Engineer: The target is a cyclic nucleotide-binding domain-containing protein from an Elusimicrobiota bacterium, and the site is a largely helical surface with an aromatic loop.

Target sequence: MPFDDTLFIKRNVDILSFFTEGQIRAITQDADRQVFNKGQTVVFRGEINSNFNILKSGRAEVSVKSGGDTVILSTLGPGDFFGEMSLLESTPANATIRAVEDDTVVLMIPLDTFRAFLRQHPSLELALREKMAERRRQNAAATARAKPGASPAGQP

Starting 64-residue minibinder: MTEADRVIRAAEELIESMPDRLGTPEFDRDKNRVLDALEELDDADKQRFYQAAAEALERRYRRR

The two are predicted to dock like this:
């Protein structure tokens, strides 16, 4: 039985806040909770991700390797989600997610469960696609900033 | 104008503002005030709230 994950989601995951507790329970009833300690990887880049993931507590960093260097794309806190690109486009994880605090808790909702929910709520799918597009722009900007010493004329 | 009507209108305005205000401290504070007020409404008015919110999401995020 999930703890108070339904209430956590309603209060903290903004795109879900205006759904009923019963509607949110439809996605949390199948969720798994996993606990990570500082330095542990939640999802490796290139891994097949089977879940829509919500950070319930703790903190995580989103990163990629570029030119041999680790580039931090963003930081995730409670109420943030990840895995929306796997959800919407059925692609492997495009970044590594690593816990940066002990006792980092992730709610993992199976993709098939969340897709069934999206089919019942088409406006939510559109909101997620808007968020995904925004994140892609932010990630591209972060990667561009992380190429110190690169010649503008010599880079692709 | 009833308390339920005020809460519903506040939710509609929040939903319309989401693309610009999502993640800001002001949005989070306003959202939680609305959710707190929602808990105080009776079941009929809660149902009205959720119907109005669903319609506002459809208007804001309907296919383009």

How do they meet?

Analyst: All structures and outcomes here are computed, with nothing measured at the bench. Binder A11, L14, I15, F49 and Y50 surround the target's loop residue F18. Binder K31, D36 and R60 form salt bridges with target D14, R11 and E130, respectively.

Engineer: With that design as parent, what does E39->R/L57->V do?

Analyst: Predicted binding is greatly reduced. Binder E39, in helix 2, sits near the like-charged target E21, while L57, in helix 3, grazes target F19 and S123. Arginine might relieve the repulsion, but the mutant has no reliable placement to explain the loss.

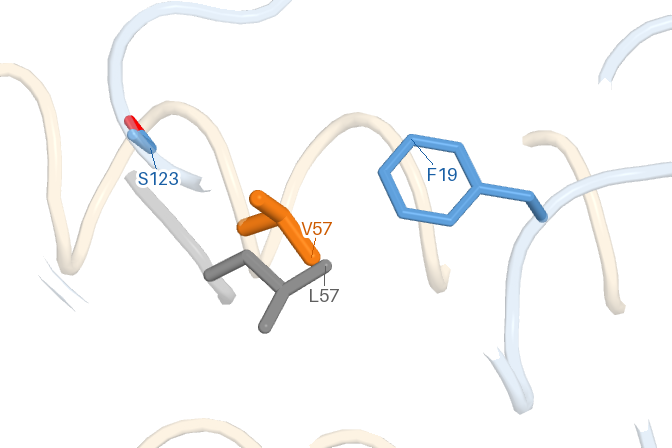
Binder L57->V beside target F19 and S123, with the old side chain gray, the new one orange and target residues blue. In every panel, a dashed line is a polar contact in that particular model; the text counts only contacts that most of the models share.

Engineer: And F27->Y/L35->V, in helix 2?

Analyst: Computed binding goes down sharply. Position 27 stops packing against target D14, and the shorter valine shifts from target R11 to K10. A new salt bridge from binder E39 to target K10 apparently cannot compensate.

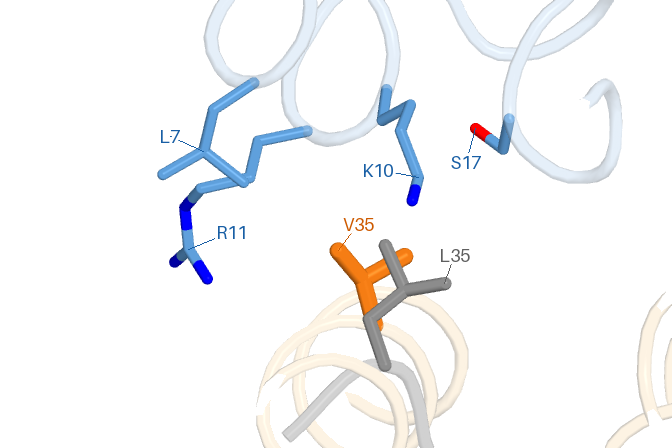
L35->V with target L7, K10, R11 and S17.

Engineer: What about A53->L/R62->A?

Analyst: It is predicted to weaken binding greatly. In the parent, A53 in helix 3 skims target F18, and R62 in the tail skims target L126. The mutant's pose is uncertain, so crowding by leucine is only a guess.

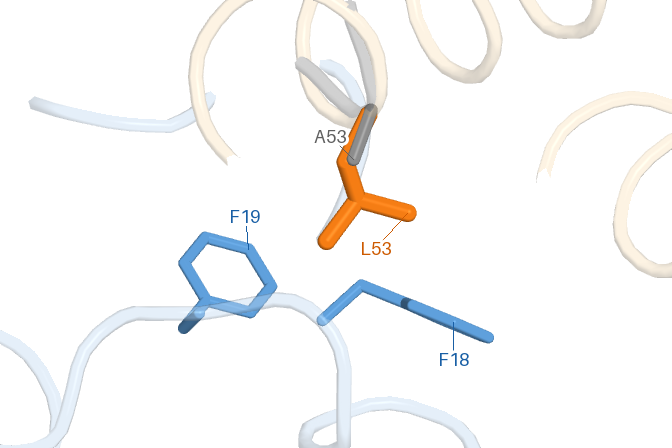
A53->L on the parent's pose, with target F18 and F19.

Engineer: How does D28->H/K31->D fare?

Analyst: Predicted affinity decreases steeply, with no dependable pose. Binder K31, in helix 2, pairs with target D14 and hydrogen-bonds to the target R11 backbone. Aspartate plausibly turns attraction into repulsion, even with the neighboring negative charge of binder D28 removed.

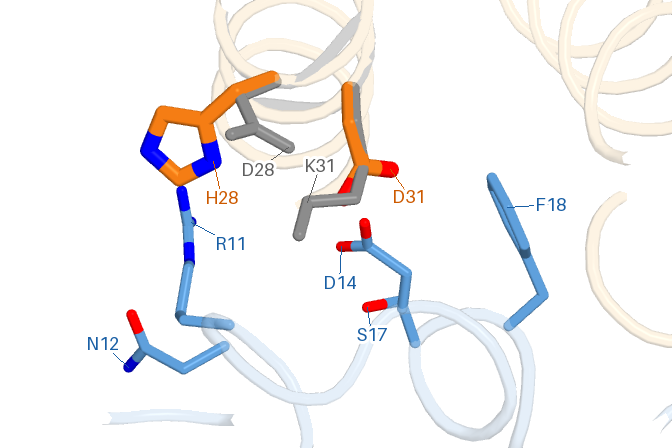
D28->H/K31->D on the parent's pose, near target R11, D14 and S17.

Engineer: And N32->L/R60->M?

Analyst: Predicted binding is essentially unchanged, so the parent stays. Leucine in helix 2 packs against target R11, which asparagine only grazes, while methionine in helix 3 gives up the salt bridge to target E130. The effects may cancel, or both may be small.

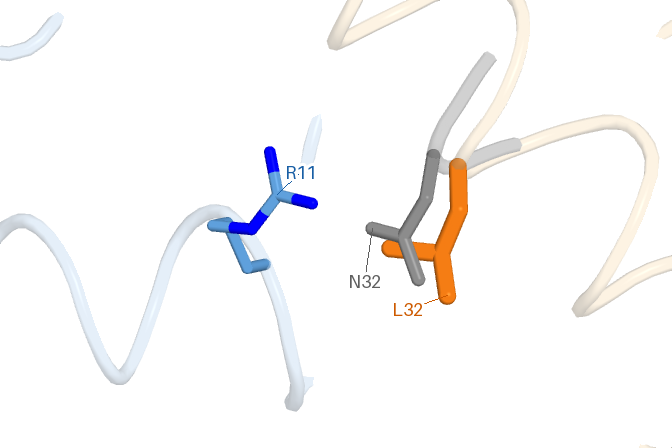
N32->L beside target R11.

Engineer: What comes of L35->Q/Y61->F?

Analyst: It is computed to be unfavorable. Glutamine trades packing against target R11 for hydrogen bonds to target K10 and the S17 backbone. Phenylalanine in the tail retains target S123, L126 and A127 and adds E130. Perhaps the new hydrogen bonds do not repay glutamine's loss of water.

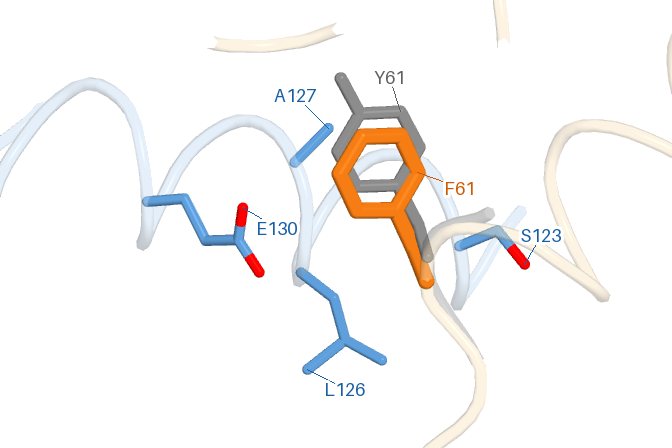
Y61->F with target S123, L126, A127 and E130.

Engineer: And E39->P/L57->I?

Analyst: Computed binding goes down. Isoleucine packs against target S123, but binder Y61 loses that contact. Proline makes no lasting target contact and may distort helix 2.

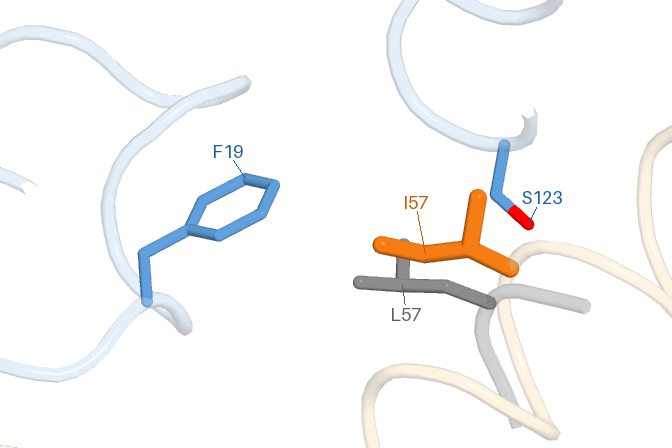
L57->I beside target F19 and S123.

Engineer: What about A11->W/A53->Y?

Analyst: Predicted binding is much reduced, and the complex becomes uncertain. These alanines, in helices 1 and 3, both border target F18, so two large rings probably overfill the space around it.

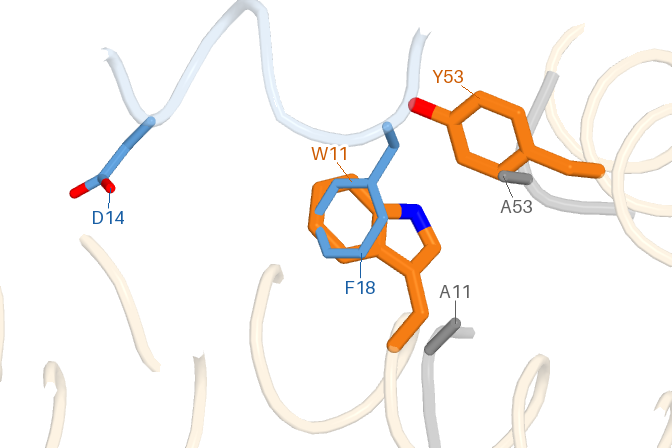
A11->W/A53->Y on the parent's pose, with target D14 and F18.

Engineer: And R62->H/R63->K, in the tail?

Analyst: Predicted affinity stays about level, and the parent is retained. Both arginines brush target L126 and neither replacement keeps a steady contact, suggesting that those touches matter little.

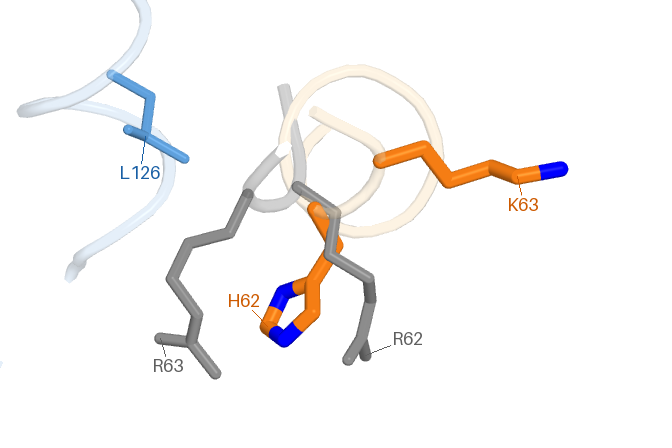
R62->H/R63->K near target L126.

Engineer: How about E39->S/Y50->L?

Analyst: That is computed to be strongly unfavorable. Binder Y50, in helix 3, hydrogen-bonds to target K10 and lies against target F18, F19 and T20. Leucine has neither the ring nor the hydroxyl, a likely cost, though the mutant cannot be placed reliably.

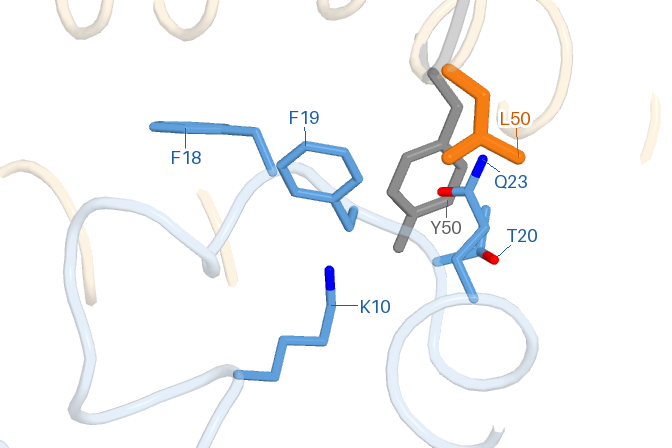
Y50->L on the parent's pose, near target K10, F18, F19 and T20.

Engineer: And M18->Y/L57->F?

Analyst: Predicted binding is greatly improved, and this mutant becomes the parent. Where leucine only grazes, F57 packs against target F19, S123, L124 and A127. Binder Y18, in helix 1, touches lightly, as methionine does. Binder V34 and L35 also gain target F18, and Y61 gains target E130. The F57 ring plausibly fills a mostly nonpolar hollow, but neither substitution is tested alone.

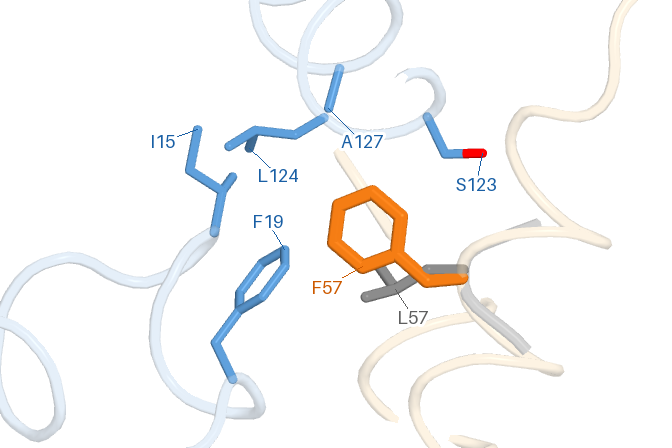
L57->F with target I15, F19, S123, L124 and A127.

Engineer: From that parent, what does Y18->R/Y50->V do?

Analyst: Computed binding goes far down, leaving no trustworthy pose. Valine presumably cannot reproduce Y50's hydrogen bond and broad cover of the target loop. Arginine also puts a charge where tyrosine brushes target D14, I15 and F18.

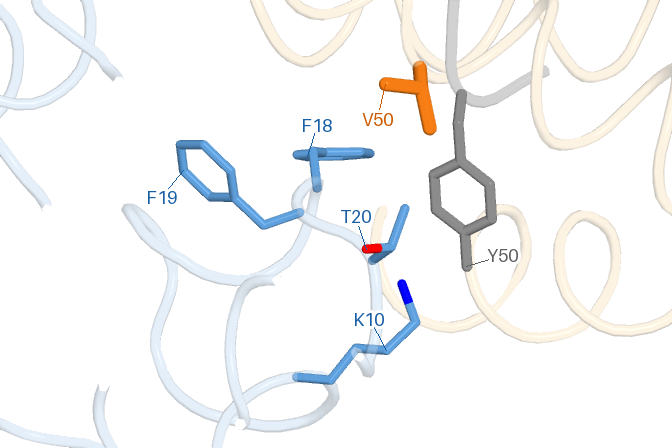
Y50->V with target K10, F18, F19 and T20.

Engineer: And L35->D/A53->W?

Analyst: Predicted affinity decreases greatly. The parent's L35 packs against target R11 and F18, with A53 also near that ring. Adding charge and bulk there could disrupt the nonpolar cluster, although the mutant's contacts are unresolved.

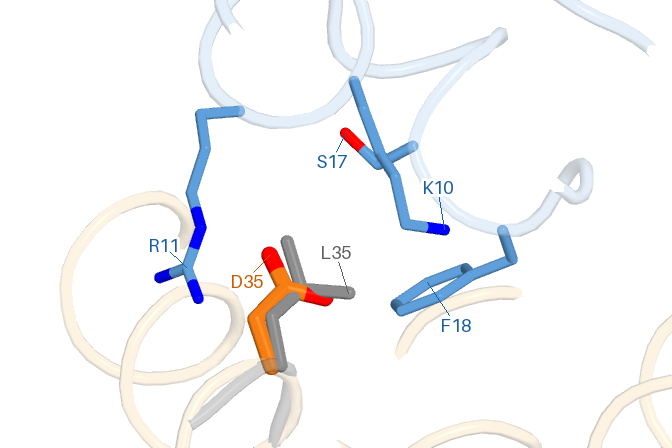
L35->D on the parent's pose, with target K10, R11, S17 and F18.

Engineer: What about F27->G/R60->M?

Analyst: It is predicted to weaken binding severely. Packing against target D14 and the salt bridge to target E130 vanish, and binder A11 and F57 lose target F18 and F19, respectively. Since R60->M is tolerated alongside N32->L, suspicion falls on glycine, which removes a ring and may loosen helix 2.

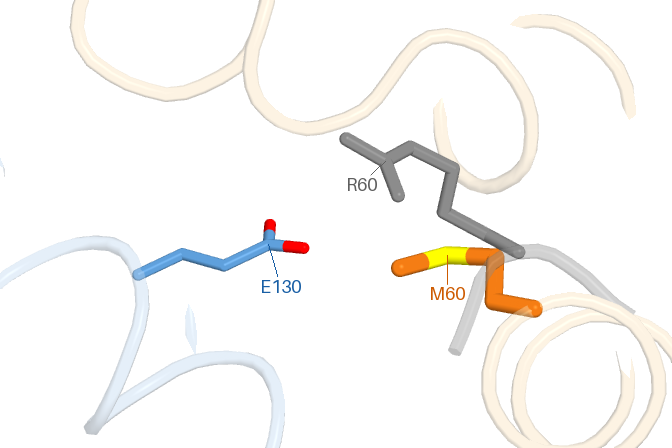
R60->M beside target E130.

Engineer: And F27->R/Y50->Q?

Analyst: Predicted binding is sharply reduced. Arginine gains a salt bridge to target D14, but glutamine keeps only target T20 of the tyrosine's partners. Binder G23 also loses its backbone hydrogen bond to target D14, and F57 loses target F19. The new charge pair seems a poor exchange.

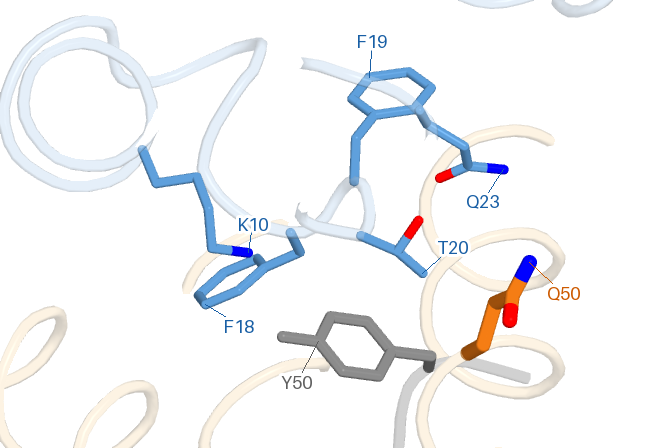
Y50->Q with target K10, F18, F19, T20 and Q23.

Engineer: How does P19->V/L22->G fare?

Analyst: Predicted affinity increases, making this the parent. Binder V19, in helix 1, keeps proline's contact with target E130 and adds packing and a backbone hydrogen bond to target K131. In the following loop, G22 trades leucine's packing against target D14 and I15 for another backbone bond to K131. Binder Y18 now settles against target D14, I15 and K131, though F57 loses target L124 and A127, and V34 loses target F18. A freer backbone may permit this fit.

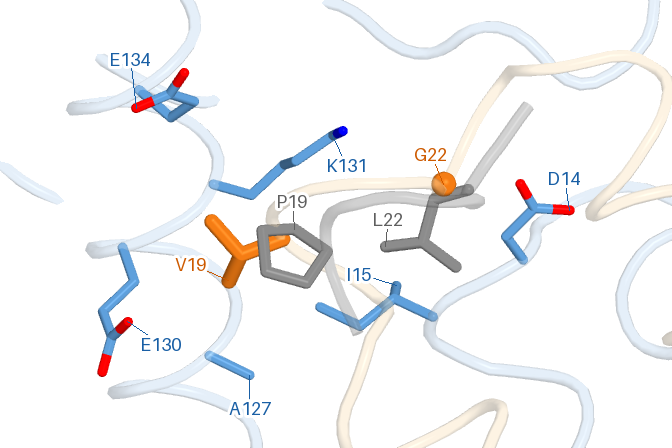
P19->V/L22->G near target D14, I15, E130 and K131.

Engineer: And L38->H/Y61->R?

Analyst: Computed binding goes down steeply. Position 38, in helix 2, skims target K10 either way. R61 touches target S123 and L126 but lacks tyrosine's packing against A127 and E130 and its backbone bond to S123. Binder V19's bond to target K131 and F57's contact with target F19 also go, apparently outweighing binder K31's new contacts with target S17 and F18.

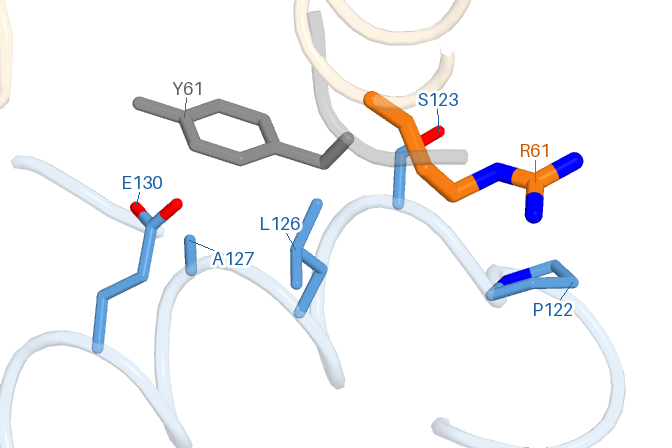
Y61->R with target P122, S123, L126, A127 and E130.

Engineer: What about L14->F/L35->A?

Analyst: The pair is computed to be highly unfavorable. Binder L14, in helix 1, rests against target F18, and L35 against target R11. Phenylalanine may crowd one spot while alanine leaves a gap at the other, but the pose is too uncertain to tell.

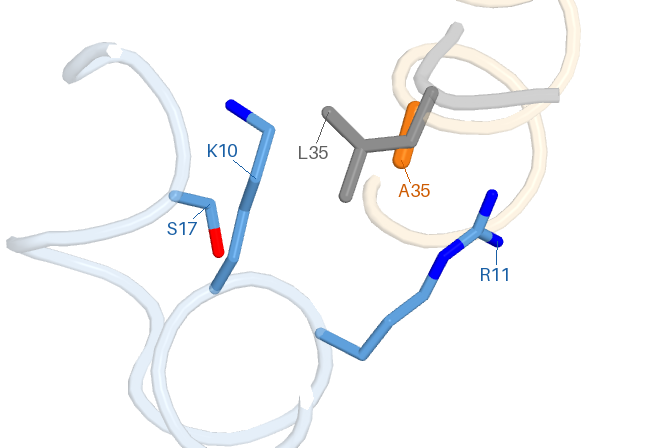
L35->A on the parent's pose, with target K10, R11 and S17.

Engineer: Which design comes out best?

Analyst: The one carrying M18->Y/P19->V/L22->G/L57->F, with a confidently modelled interface and predicted binding far above the start: MTEADRVIRAAEELIESYVDRGGTPEFDRDKNRVLDALEELDDADKQRFYQAAAEAFERRYRRR

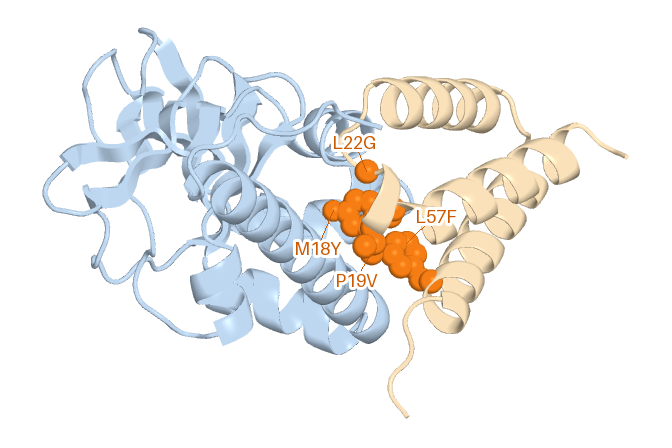
The final complex, with the target pale blue, the binder pale orange and side chains that differ from the start as orange spheres.

Engineer: So what does this target want from a binder?

Analyst: The predictions favor a snug nonpolar cradle for target F18, built from binder A11, L14, I15, F49 and Y50, whose hydroxyl can reach target K10. They favor rings at binder 57, against target F19 and S123, at 61, along target S123 to E130, and at 18 and 27, beside target D14. Binder V19 and G22 offer backbone bonds to target K131, and L35 packs against target R11. Binder K31 and D36 complement target D14 and R11, while R60's salt bridge appears more negotiable.

Because the substitutions come in pairs, individual roles remain inferences. Still, the predictions argue against bulk at binder 11, 14 and 53, smaller or polar side chains at 35, an acid at 31, and losing the rings at 27, 50 or 61.